An arginine juts from a helix amid glutamates and aspartates, marking the site these antibody Fv designs address. The target is a carrier domain-containing protein from Pseudonocardiaceae.

Target sequence: MSAQPFHLEDLMDILEDKAGLPAADRTTDASLTLEAAGLDSLAFLAVQAALETRYGFELPDEGLQHAPFADLVAAVNERLDQVNVA

Starting Fv: VH: QVQLQQWGAGLLKPSETLSLTCGVYGESLSKSIWSWVRQPPGKRLEWIGEIFRAGYTNYHPSLKSRVTISLDMSKNQFSLNLTSVTAADTAVYFCARIGSSNSNGIDPWGQGTLVTVSS VL: DIQMTQSPSFVSASVGDRVTITCRASQGIEKFLAWYQQKPGKAPKLVIYAADNLQSGVPSRFSGSGSGTEFTLTISSLQPEDFATYYCQHFSSPSSFGQGTKLEIK

In silico complex, binder last:
């Protein structure tokens, strides 16, 4: 059971739907980067646009653009998880 | 409940570096995203940027070349540095916590620090 | 960048009045909008998040509505402590605030 609302599969959906990731290149390996998956800064912008539409925020840009997918997923969930139990 | 208290020098000369610190009480820095917002006298609030717990930052493009937000986990504090200040940087500066992702509301805020850049 | 425009810029009203303040976004922002109350010399306080959710500890006379590009903040029966400046905020990058609506006692 996961409490996290955003998963690597959601990132793969965005990359496939919006950034041109081939379906055959979808991965469960969260250690990969956009560059390792054959994508570039336009793919990161597509992720940002999708997140803005879905959740109303964008991730930090330069550092995360080159980070492992694990960090991207974690940053999305960090922002989504800010309404802590009170 | 989470409380924020901020401190730093309030009077600067042009070209100096603005440096403010925000102490976080009642919550670990690792639990939230932290932000700085400023308000020039008589003007609207202006978002400066935010920092995630892994150290990733997002800054307003007009300030990006001069601004640094940093975490100090050992002191449970975060900071703002703004280099090469001018009179246009005169404002009340607030530290703040980013709330729910879907709302993205900011709560709580620090007490504010008036920073004046003399001519 | 998304621009936020508030109207009116200024409201003069009496205790007990119903007051409505409007915020318009230059592009659709769905419900990703917050409202803040700010008194002179103080930090802003979150009043409404996600367009229509009342923040904990805020009186129920405050309500929010809207989606897309048009949003309202309503105070159903104005109290003396409600006289302040109100700001809306969106959270797309770069985040920005409306210019504010100052609510004064008549």
């Amino acid at each position: 059971m996961s409490a996290q609302p955003f998963h690597l599969e959601d990132l793969m959906d965005i990359l496939e739907d919006k950034a041109g990731l081939p379906a055959a290149d979808r991965t469960t390996d969260a250690s990969l980067t956009l560059e390792a998956a054959g994508l570039d800064s336009l793919a990161f912008l597509a992720v940002q646009a999708a997140l803005e539409t879905r959740y109303g925020f964008e991730l930090p840009d330069e550092g995360l653009q080159h980070a492992p997918f694990a960090d991207l997923v974690a940053a999305v969930n960090e922002r989504l998880d800010q309404v802590n139990v009170a | 409940q989470v409380q924020l208290q901020q401190w730093g020098a309030g009077l600067l000369k042009p070209s100096e570096t603005l440096s403010l610190t925000c102490g976080v009480y009642g919550e670990s820095l690792s639990k939230s995203i932290w932000s700085w917002v400023r308000q020039p006298p008589g003007k609207r609030l202006e978002w400066i940027g935010e920092i995630f717990r892994a150290g990733y930052t997002n800054y307003h493009p007009s300030l990006k070349s001069r601004v640094t937000i940093s975490l100090d986990m050992s002191k449970n504090q975060f900071s703002l540095n703004l280099t090469s200040v001018t009179a246009a940087d005169t404002a009340v500066y607030f530290c703040a916590r980013i709330g729910s992702s879907n709302s993205n509301g900011i709560d709580p805020w620090g007490q504010g620090t008036l920073v004046t850049v003399s001519s | 960048d998304i621009q936020m425009t508030q109207s009116p810029s200024f409201v003069s009203a009496s205790v007990g009045d119903r007051v409505t303040i409007t915020c318009r976004a230059s592009q659709g922002i769905e419900k990703f909008l917050a409202w803040y109350q700010q008194k002179p010399g103080k930090a802003p306080k979150l009043v409404i998040y996600a367009a229509d959710n009342l923040q904990s500890g805020v009186p129920s006379r405050f309500s929010g509505s809207g989606s897309g590009t048009e949003f309202t903040l309503t105070i159903s029966s104005l109290q003396p402590e409600d006289f302040a400046t109100y700001y809306c905020q969106h959270f797309s990058s770069p985040s920005s605030f409306g210019q504010g609506t100052k609510l004064e006692i008549k």

All structures here are models, so every effect on binding is a prediction rather than a measurement. Binder residues are marked VH or VL, unmarked residues belong to the target, and numbering runs sequentially along each chain. The baseline is the best design so far, initially the starting Fv.

## Mutant 1

VH S32 hydrogen-bonds to Q82, VH F52 rests on P60, A75 and E78, and VL F32 lies against R54, Y55 and G56. What happens with VH S32I/F52K and VL F32Y?

Result: A predicted loss, with no reliable pose. Lysine may be a poor substitute for a flat ring against proline and alanine, and isoleucine lacks serine's hydroxyl, but the effects cannot be separated.

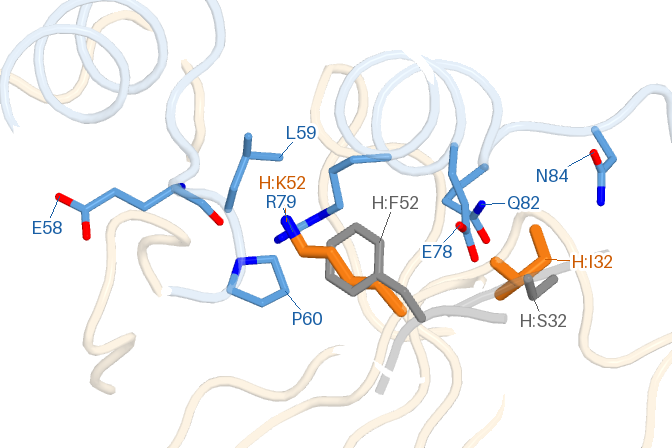
VH F52K/S32I overlaid on the baseline pose near P60, E78 and Q82, with old side chains gray, new ones orange and target residues blue. In every panel, a dashed line is a polar contact in that particular model; only those that persist from model to model count as bonds in the text.

## Mutant 2

VH F52 covers P60, A75 and E78, VH S100 grazes R79, Q82 and V83, and VH S101 meets F57. How does VH F52R/S100V/S101T fare?

Result: It is disfavored by the calculation, and its placement is uncertain. Although the site is acidic, the new arginine would sit near R79, so charge repulsion may add to the loss of aromatic packing.

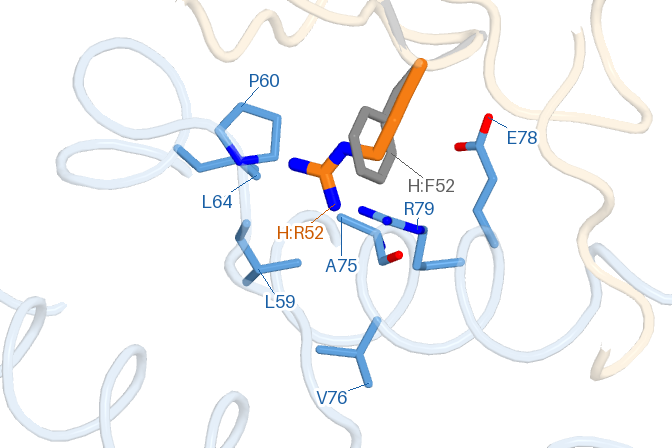
VH F52R overlaid on the baseline pose beside P60, A75, E78 and R79.

## Mutant 3

VH F52 sits on P60, A75 and E78, and VL S93 touches E58, while VL K31 and VL P94 make no lasting contact. What do VH F52Y and VL K31N/S93G/P94R do?

Result: A predicted gain, and this becomes the baseline. VL R94 forms a salt bridge with E58, and VH Y52 keeps the ring's packing while adding a hydrogen bond to R79. VL G93 leaves E58, and VL S92 loses its hydrogen bond to E52. A positive charge facing the acidic loop plausibly helps, though no substitution is tested alone.

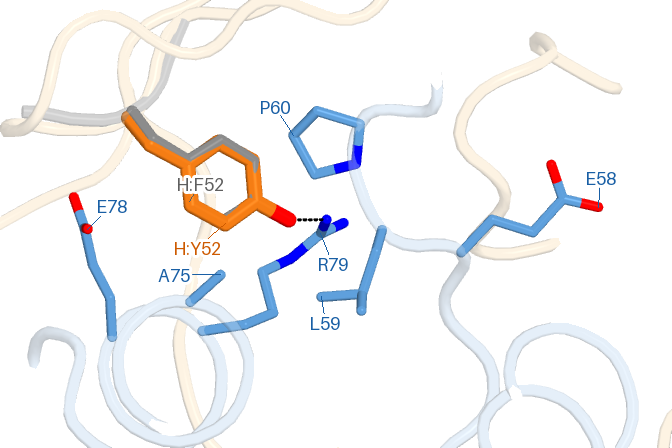
VH F52Y among P60, A75, E78 and R79.

## Mutant 4

VH I98 leans on R79, and VH S101 now has no consistent partner. Does VH I98L/S101M change anything?

Result: The pair is predicted to be harmless but no better, so it is not kept. VH L98 still meets R79, and VH M101 only brushes V85. R79 loses its salt bridge to VH E50 and its hydrogen bond to VH Y52, and the contacts do not explain why this costs so little.

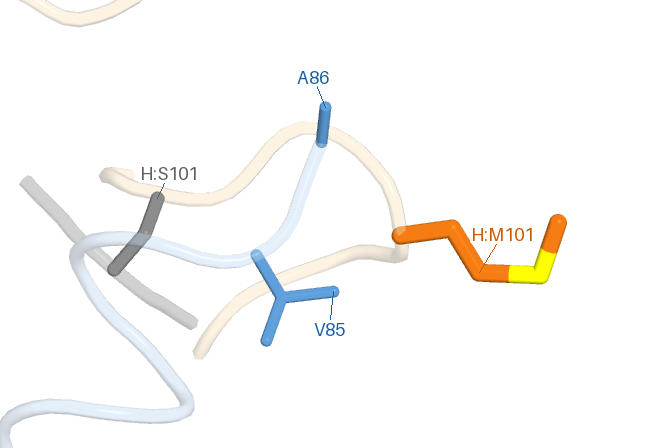
VH S101M near V85 and A86, with the baseline overlaid on the mutant's pose.

## Mutant 5

VH I33 lies across E78, R79 and Q82, VH Y52 contacts P60, A75, E78 and R79, and VL F32 meets Y55 and G56. What follows from VH I33Q/Y52H with VL F32M?

Result: A large predicted loss, without a dependable model of the complex. Both VH substitutions make the surface facing the helix more polar, which may spoil packing against the carbon stems of E78 and R79.

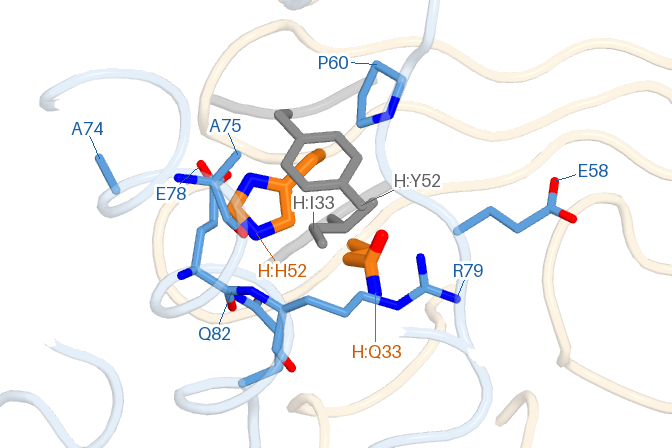
VH Y52H/I33Q overlaid on the baseline pose near P60, E78, R79 and Q82.

## Mutant 6

VH R53 holds E78 through packing and a backbone hydrogen bond. VH K31 skims Q82, VH S100 skims D81, Q82, V83 and V85, and VL E30 skims T53. What is the effect of VH K31M/R53N/S100W with VL E30N?

Result: The set is predicted to be very harmful, and no clear pose emerges. Asparagine removes a positive charge beside E78, and tryptophan may crowd the end of the helix.

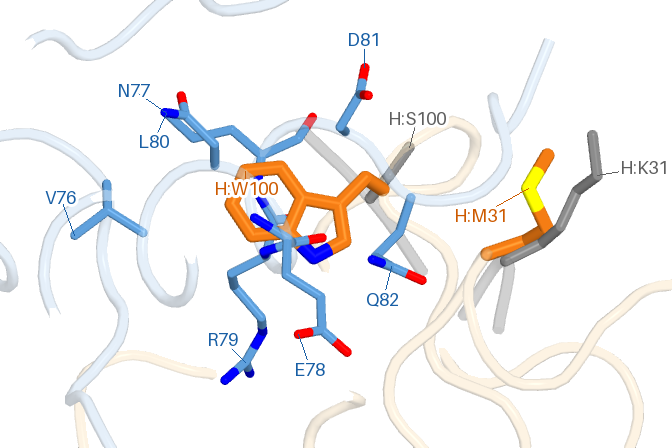
VH S100W/K31M overlaid on the baseline pose near E78, R79, D81 and Q82.

## Mutant 7

VH Y52 hydrogen-bonds to R79, and VL R94 pairs with E58. What if VH Y52F and VL R94P restore the starting residues?

Result: The calculation disfavors the change and cannot place the Fv with confidence. Proline cannot form the salt bridge, a plausible cause, although the tyrosine hydroxyl disappears in the same step.

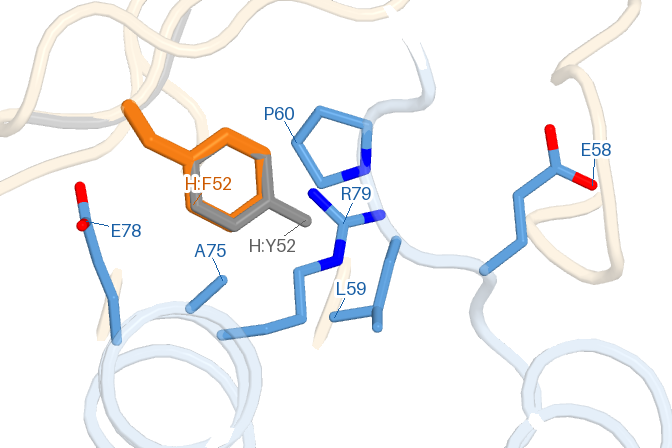
VH Y52F beside P60, A75, E78 and R79.

## Mutant 8

VL F32 rests against Y55 and G56, VL N53 has no regular contact, and VL R94 bridges to E58. How does VL F32W/N53K/R94P compare?

Result: It is strongly disfavored by the calculation, with the pose left unresolved. The acidic loop again loses its arginine partner, and the bulkier tryptophan may fit poorly beside Y55.

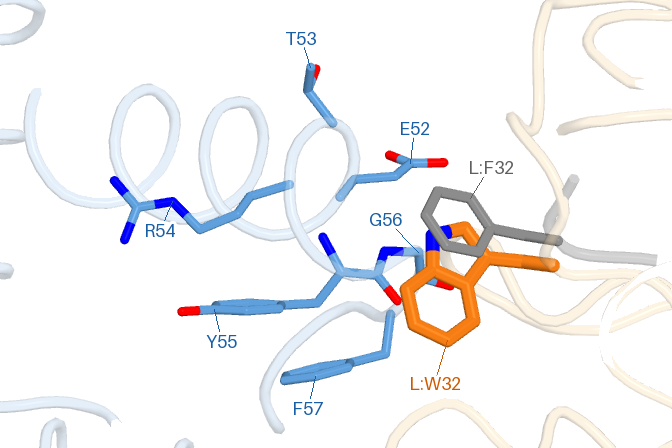
VL F32W overlaid on the baseline pose near R54, Y55, G56 and F57.

## Mutant 9

VH Y56 nestles among P60, G63, L64, A67 and D71, hydrogen-bonding to the last. VH R53 contacts E78, and VH S100 lies lightly against the helix end. What does VH R53S/Y56L/S100G bring?

Result: A large predicted loss, and no trustworthy pose. Leucine offers neither tyrosine's broad ring nor its hydroxyl, and serine has little to lay against E78. Either could account for the loss.

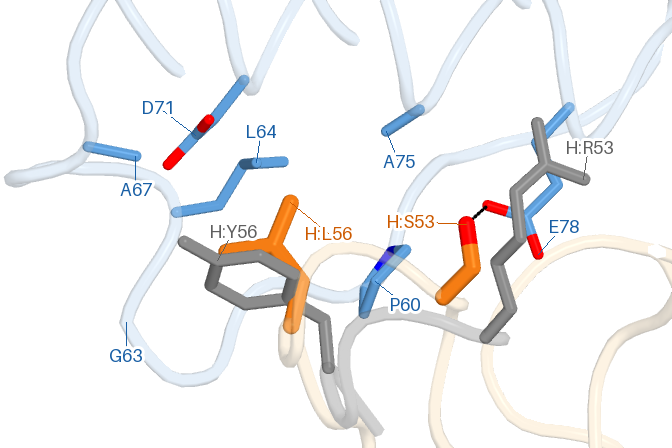
VH Y56L/R53S with G63, L64, A67, D71 and E78.

## Mutant 10

VH R53 lies along E78, VL E30 grazes T53, and VL R94 pairs with E58. What comes of VH R53G with VL E30T/R94P?

Result: This is predicted to be very harmful, and the binding geometry is uncertain. Removing both arginines probably weakens the charge match to this acidic surface.

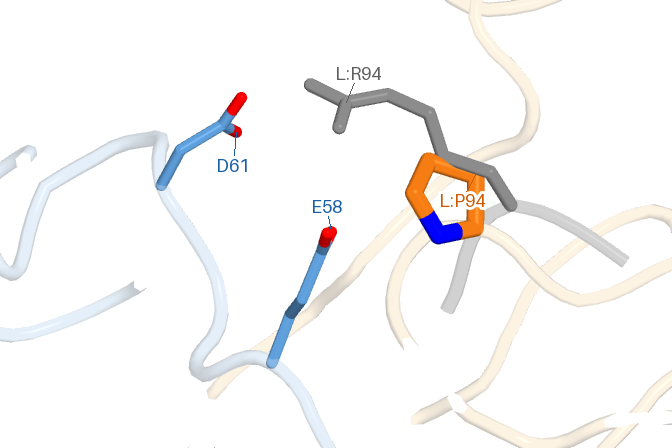
VL R94P overlaid on the baseline pose near E58 and D61.

## Mutant 11

VH R53 contacts E78, VH S100 brushes the region around Q82, and VL S56 has no stable partner. What about VH R53K/S100Q with VL S56N?

Result: No predicted gain or loss, so the baseline stays. VH K53 preserves the packing and backbone hydrogen bond to E78, VH Q100 just reaches Q82, and VH I33 slips off Q82. Another long, positive side chain appears able to stand in for arginine.

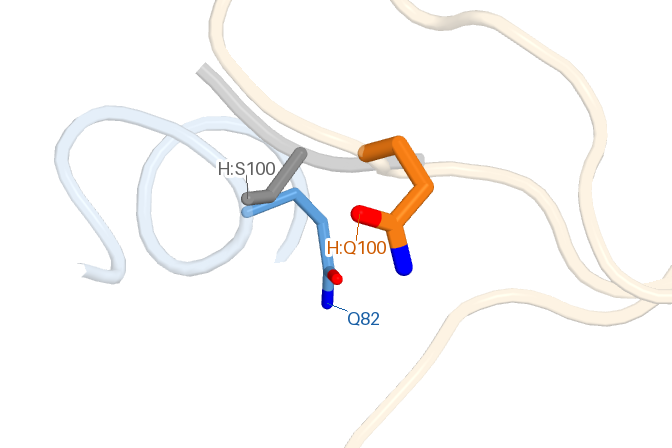
VH S100Q beside Q82, with the baseline overlaid on the mutant's pose.

## Mutant 12

VH Y52 covers P60, A75, E78 and R79 and hydrogen-bonds to R79, while VH I106 in CDR-H3 makes no persistent target contact. How does VH Y52F/I106G fare?

Result: A large predicted gain, giving a new baseline with a shifted pose. VH F52 retains P60, A75 and E78. VH R53 gains a salt bridge with E78, VH I98 a backbone hydrogen bond to Q82, and VL E30 contact with Y55. In exchange, VH Y56 leaves P60, VH K64 leaves D61, and VL F32 leaves Y55.

Glycine may let CDR-H3 settle differently and so reseat the Fv. Mutant 7 also carries VH Y52F, and the contrast suggests that the hydroxyl is dispensable and the accompanying substitution decides the outcome.

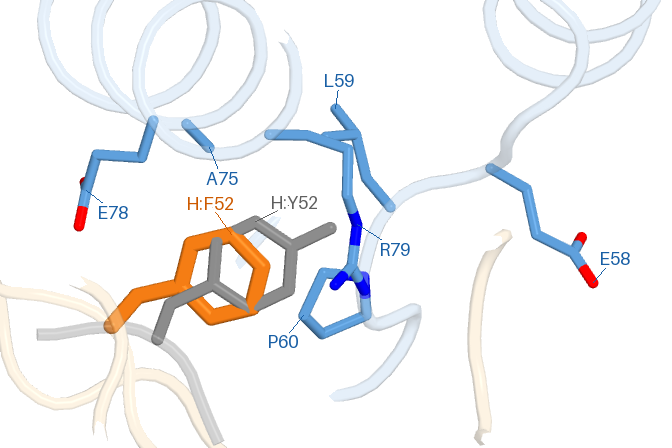
VH Y52F with E58, P60, A75, E78 and R79.

## Mutant 13

VH I33 spans E78, R79 and Q82. In the shifted pose, VL F91 meets Q82 and V83, VL S92 engages G56 and F57, and both VL F91 and VL G93 make backbone hydrogen bonds to R79. What do VH I33V and VL F91Y/S92N/G93S do?

Result: The calculation strongly disfavors them. VH V33 reaches only E78 and VL Y91 only V83, while VL N92 and VL S93 make just glancing contacts. Valine seems too short to span the helix, though the loosened CDR-L3 contacts may also contribute.

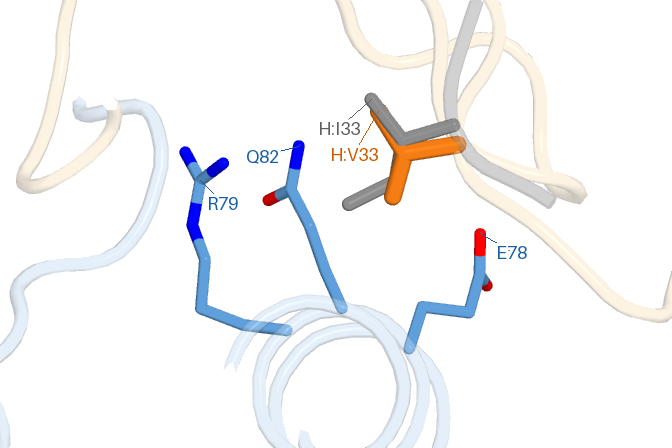
VH I33V facing E78, R79 and Q82.

## Mutant 14

VH I33 covers E78, R79 and Q82, VH Y56 lies on G63, L64 and A67 and hydrogen-bonds to D71, and VH I98 makes a backbone hydrogen bond to Q82. What is expected of VH I33V/Y56S/I98V?

Result: A large predicted loss, with no convincing pose. Every substitution shortens a side chain, probably leaving gaps against both the helix and the neighboring loop.

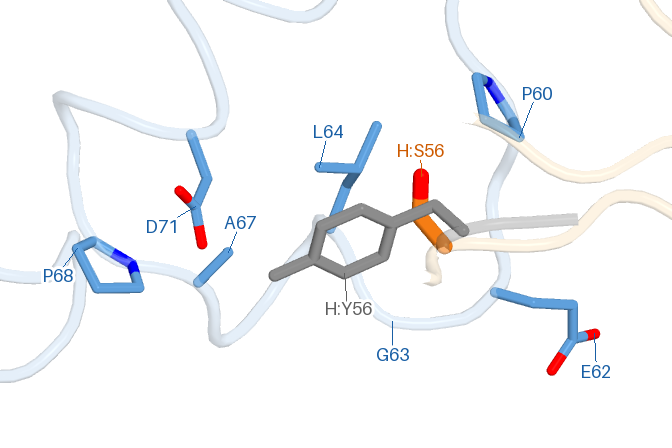
VH Y56S near G63, L64, A67 and D71.

## Mutant 15

VH G105 has no consistent target contact, VL I29 grazes G56, and VL F91 engages R79, Q82 and V83. What happens with VH G105N and VL I29T/F91Y?

Result: The combination is predicted to be helpful and becomes the baseline. VH N105 and VL T29 have no lasting partners, and VL Y91 keeps only V83, so their own contacts do not explain the gain.

Elsewhere, VH S100 gains a hydrogen bond to the V83 backbone, VH K64 meets E62, and VL F32 trades R79 for Y55, while VL E30 leaves Y55 and VL N31 leaves V83. An indirect adjustment of the loops is a possible cause.

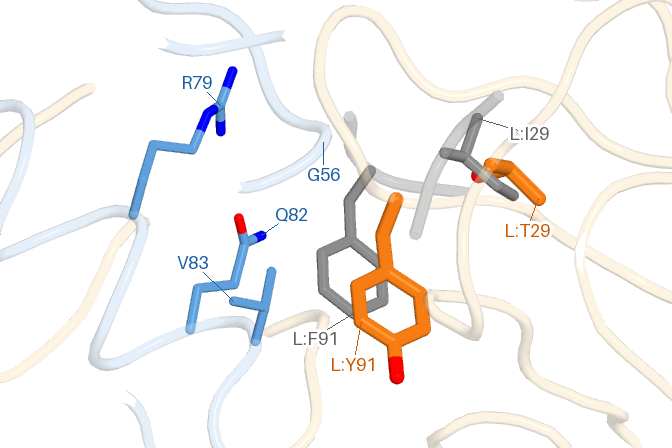
VL F91Y/I29T with G56, R79, Q82 and V83.

## Mutant 16

VH I33 rests on E78, R79 and Q82, VL N31 has no regular partner, VL G93 skims E58 and R79, and VL R94 now pairs with D61. How do VH I33T and VL N31K/G93S/R94P compare?

Result: They are predicted to be very harmful. VH T33 hydrogen-bonds to E78 but gives up the packing, VL S93 meets E58, and VL P94 only brushes it. The D61 salt bridge is gone, as is the bond from VH S100 to V83. The new contacts apparently cannot replace the lost nonpolar cover and charge pairing.

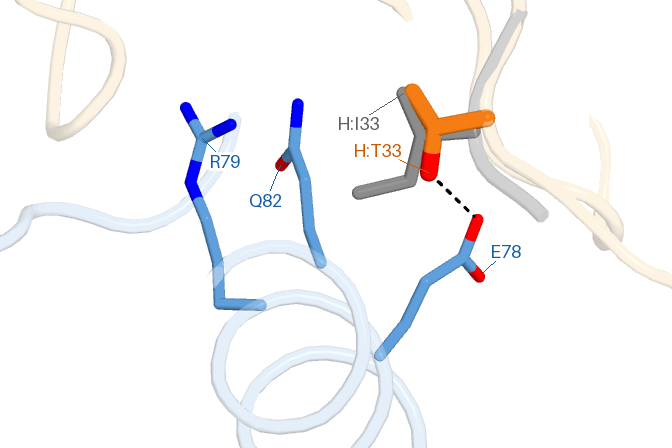
VH I33T beside E78, R79 and Q82.

## Mutant 17

VH F52 sits on P60, A75, E78 and R79, VH R53 forms a salt bridge with E78, and VL G93 lightly touches E58 and R79. What follows from VH F52S/R53Y with VL G93D?

Result: A large predicted loss, and the Fv has no well-defined placement. The central ring and the charge facing E78 are both removed, and the new aspartate may be repelled by E58.

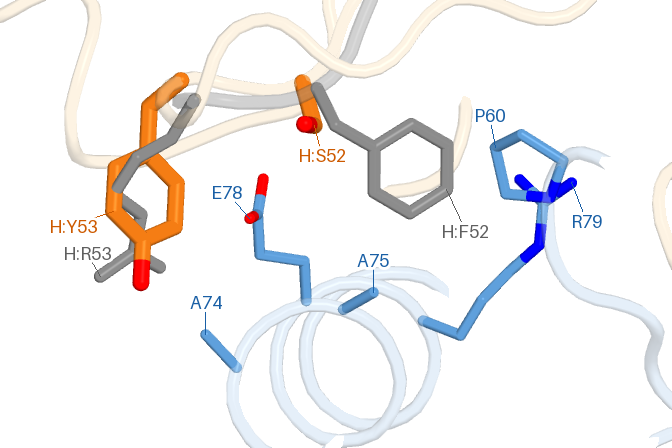
VH R53Y/F52S overlaid on the baseline pose near P60, A75, E78 and R79.

## What the predictions favor

The best design is mutant 15, a large predicted gain over the start with a confidently modeled interface. It carries VH G105N/I106G and VL I29T/K31N/F91Y/S93G/P94R, accumulated through mutants 3, 12 and 15.

Final Fv: VH: QVQLQQWGAGLLKPSETLSLTCGVYGESLSKSIWSWVRQPPGKRLEWIGEIFRAGYTNYHPSLKSRVTISLDMSKNQFSLNLTSVTAADTAVYFCARIGSSNSNNGDPWGQGTLVTVSS VL: DIQMTQSPSFVSASVGDRVTITCRASQGTENFLAWYQQKPGKAPKLVIYAADNLQSGVPSRFSGSGSGTEFTLTISSLQPEDFATYYCQHYSGRSSFGQGTKLEIK

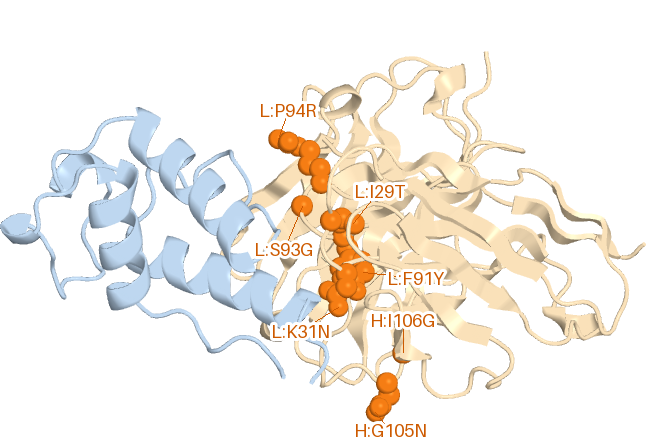
The whole final complex, with the target pale blue, the binder pale orange and side chains that differ from the start as orange spheres.

Every mutant combines substitutions, so preferences at single positions are inferences. Around the R79 helix, the predictions favor substantial nonpolar side chains: isoleucine at VH 33 across E78, R79 and Q82, phenylalanine or tyrosine at VH 52 against P60 and A75, and tyrosine at VH 56, with its ring on L64 and its hydroxyl at D71.

Around that core they favor complementary charges: arginine or lysine at VH 53 beside E78, and arginine at VL 94 facing E58 or D61. The final model also pairs VH E50 with R79 and VH K64 with E62, though neither position is varied. Phenylalanine at VL 32 covers Y55 to F57. Glycines at VL 93 and VH 106 accompany predicted gains, perhaps by letting the loops settle.

The predictions argue against shortening VH 33 or making it polar, putting a charged or small residue at VH 52, removing the ring at VH 56, and stripping the positive charge from VH 53 or VL 94.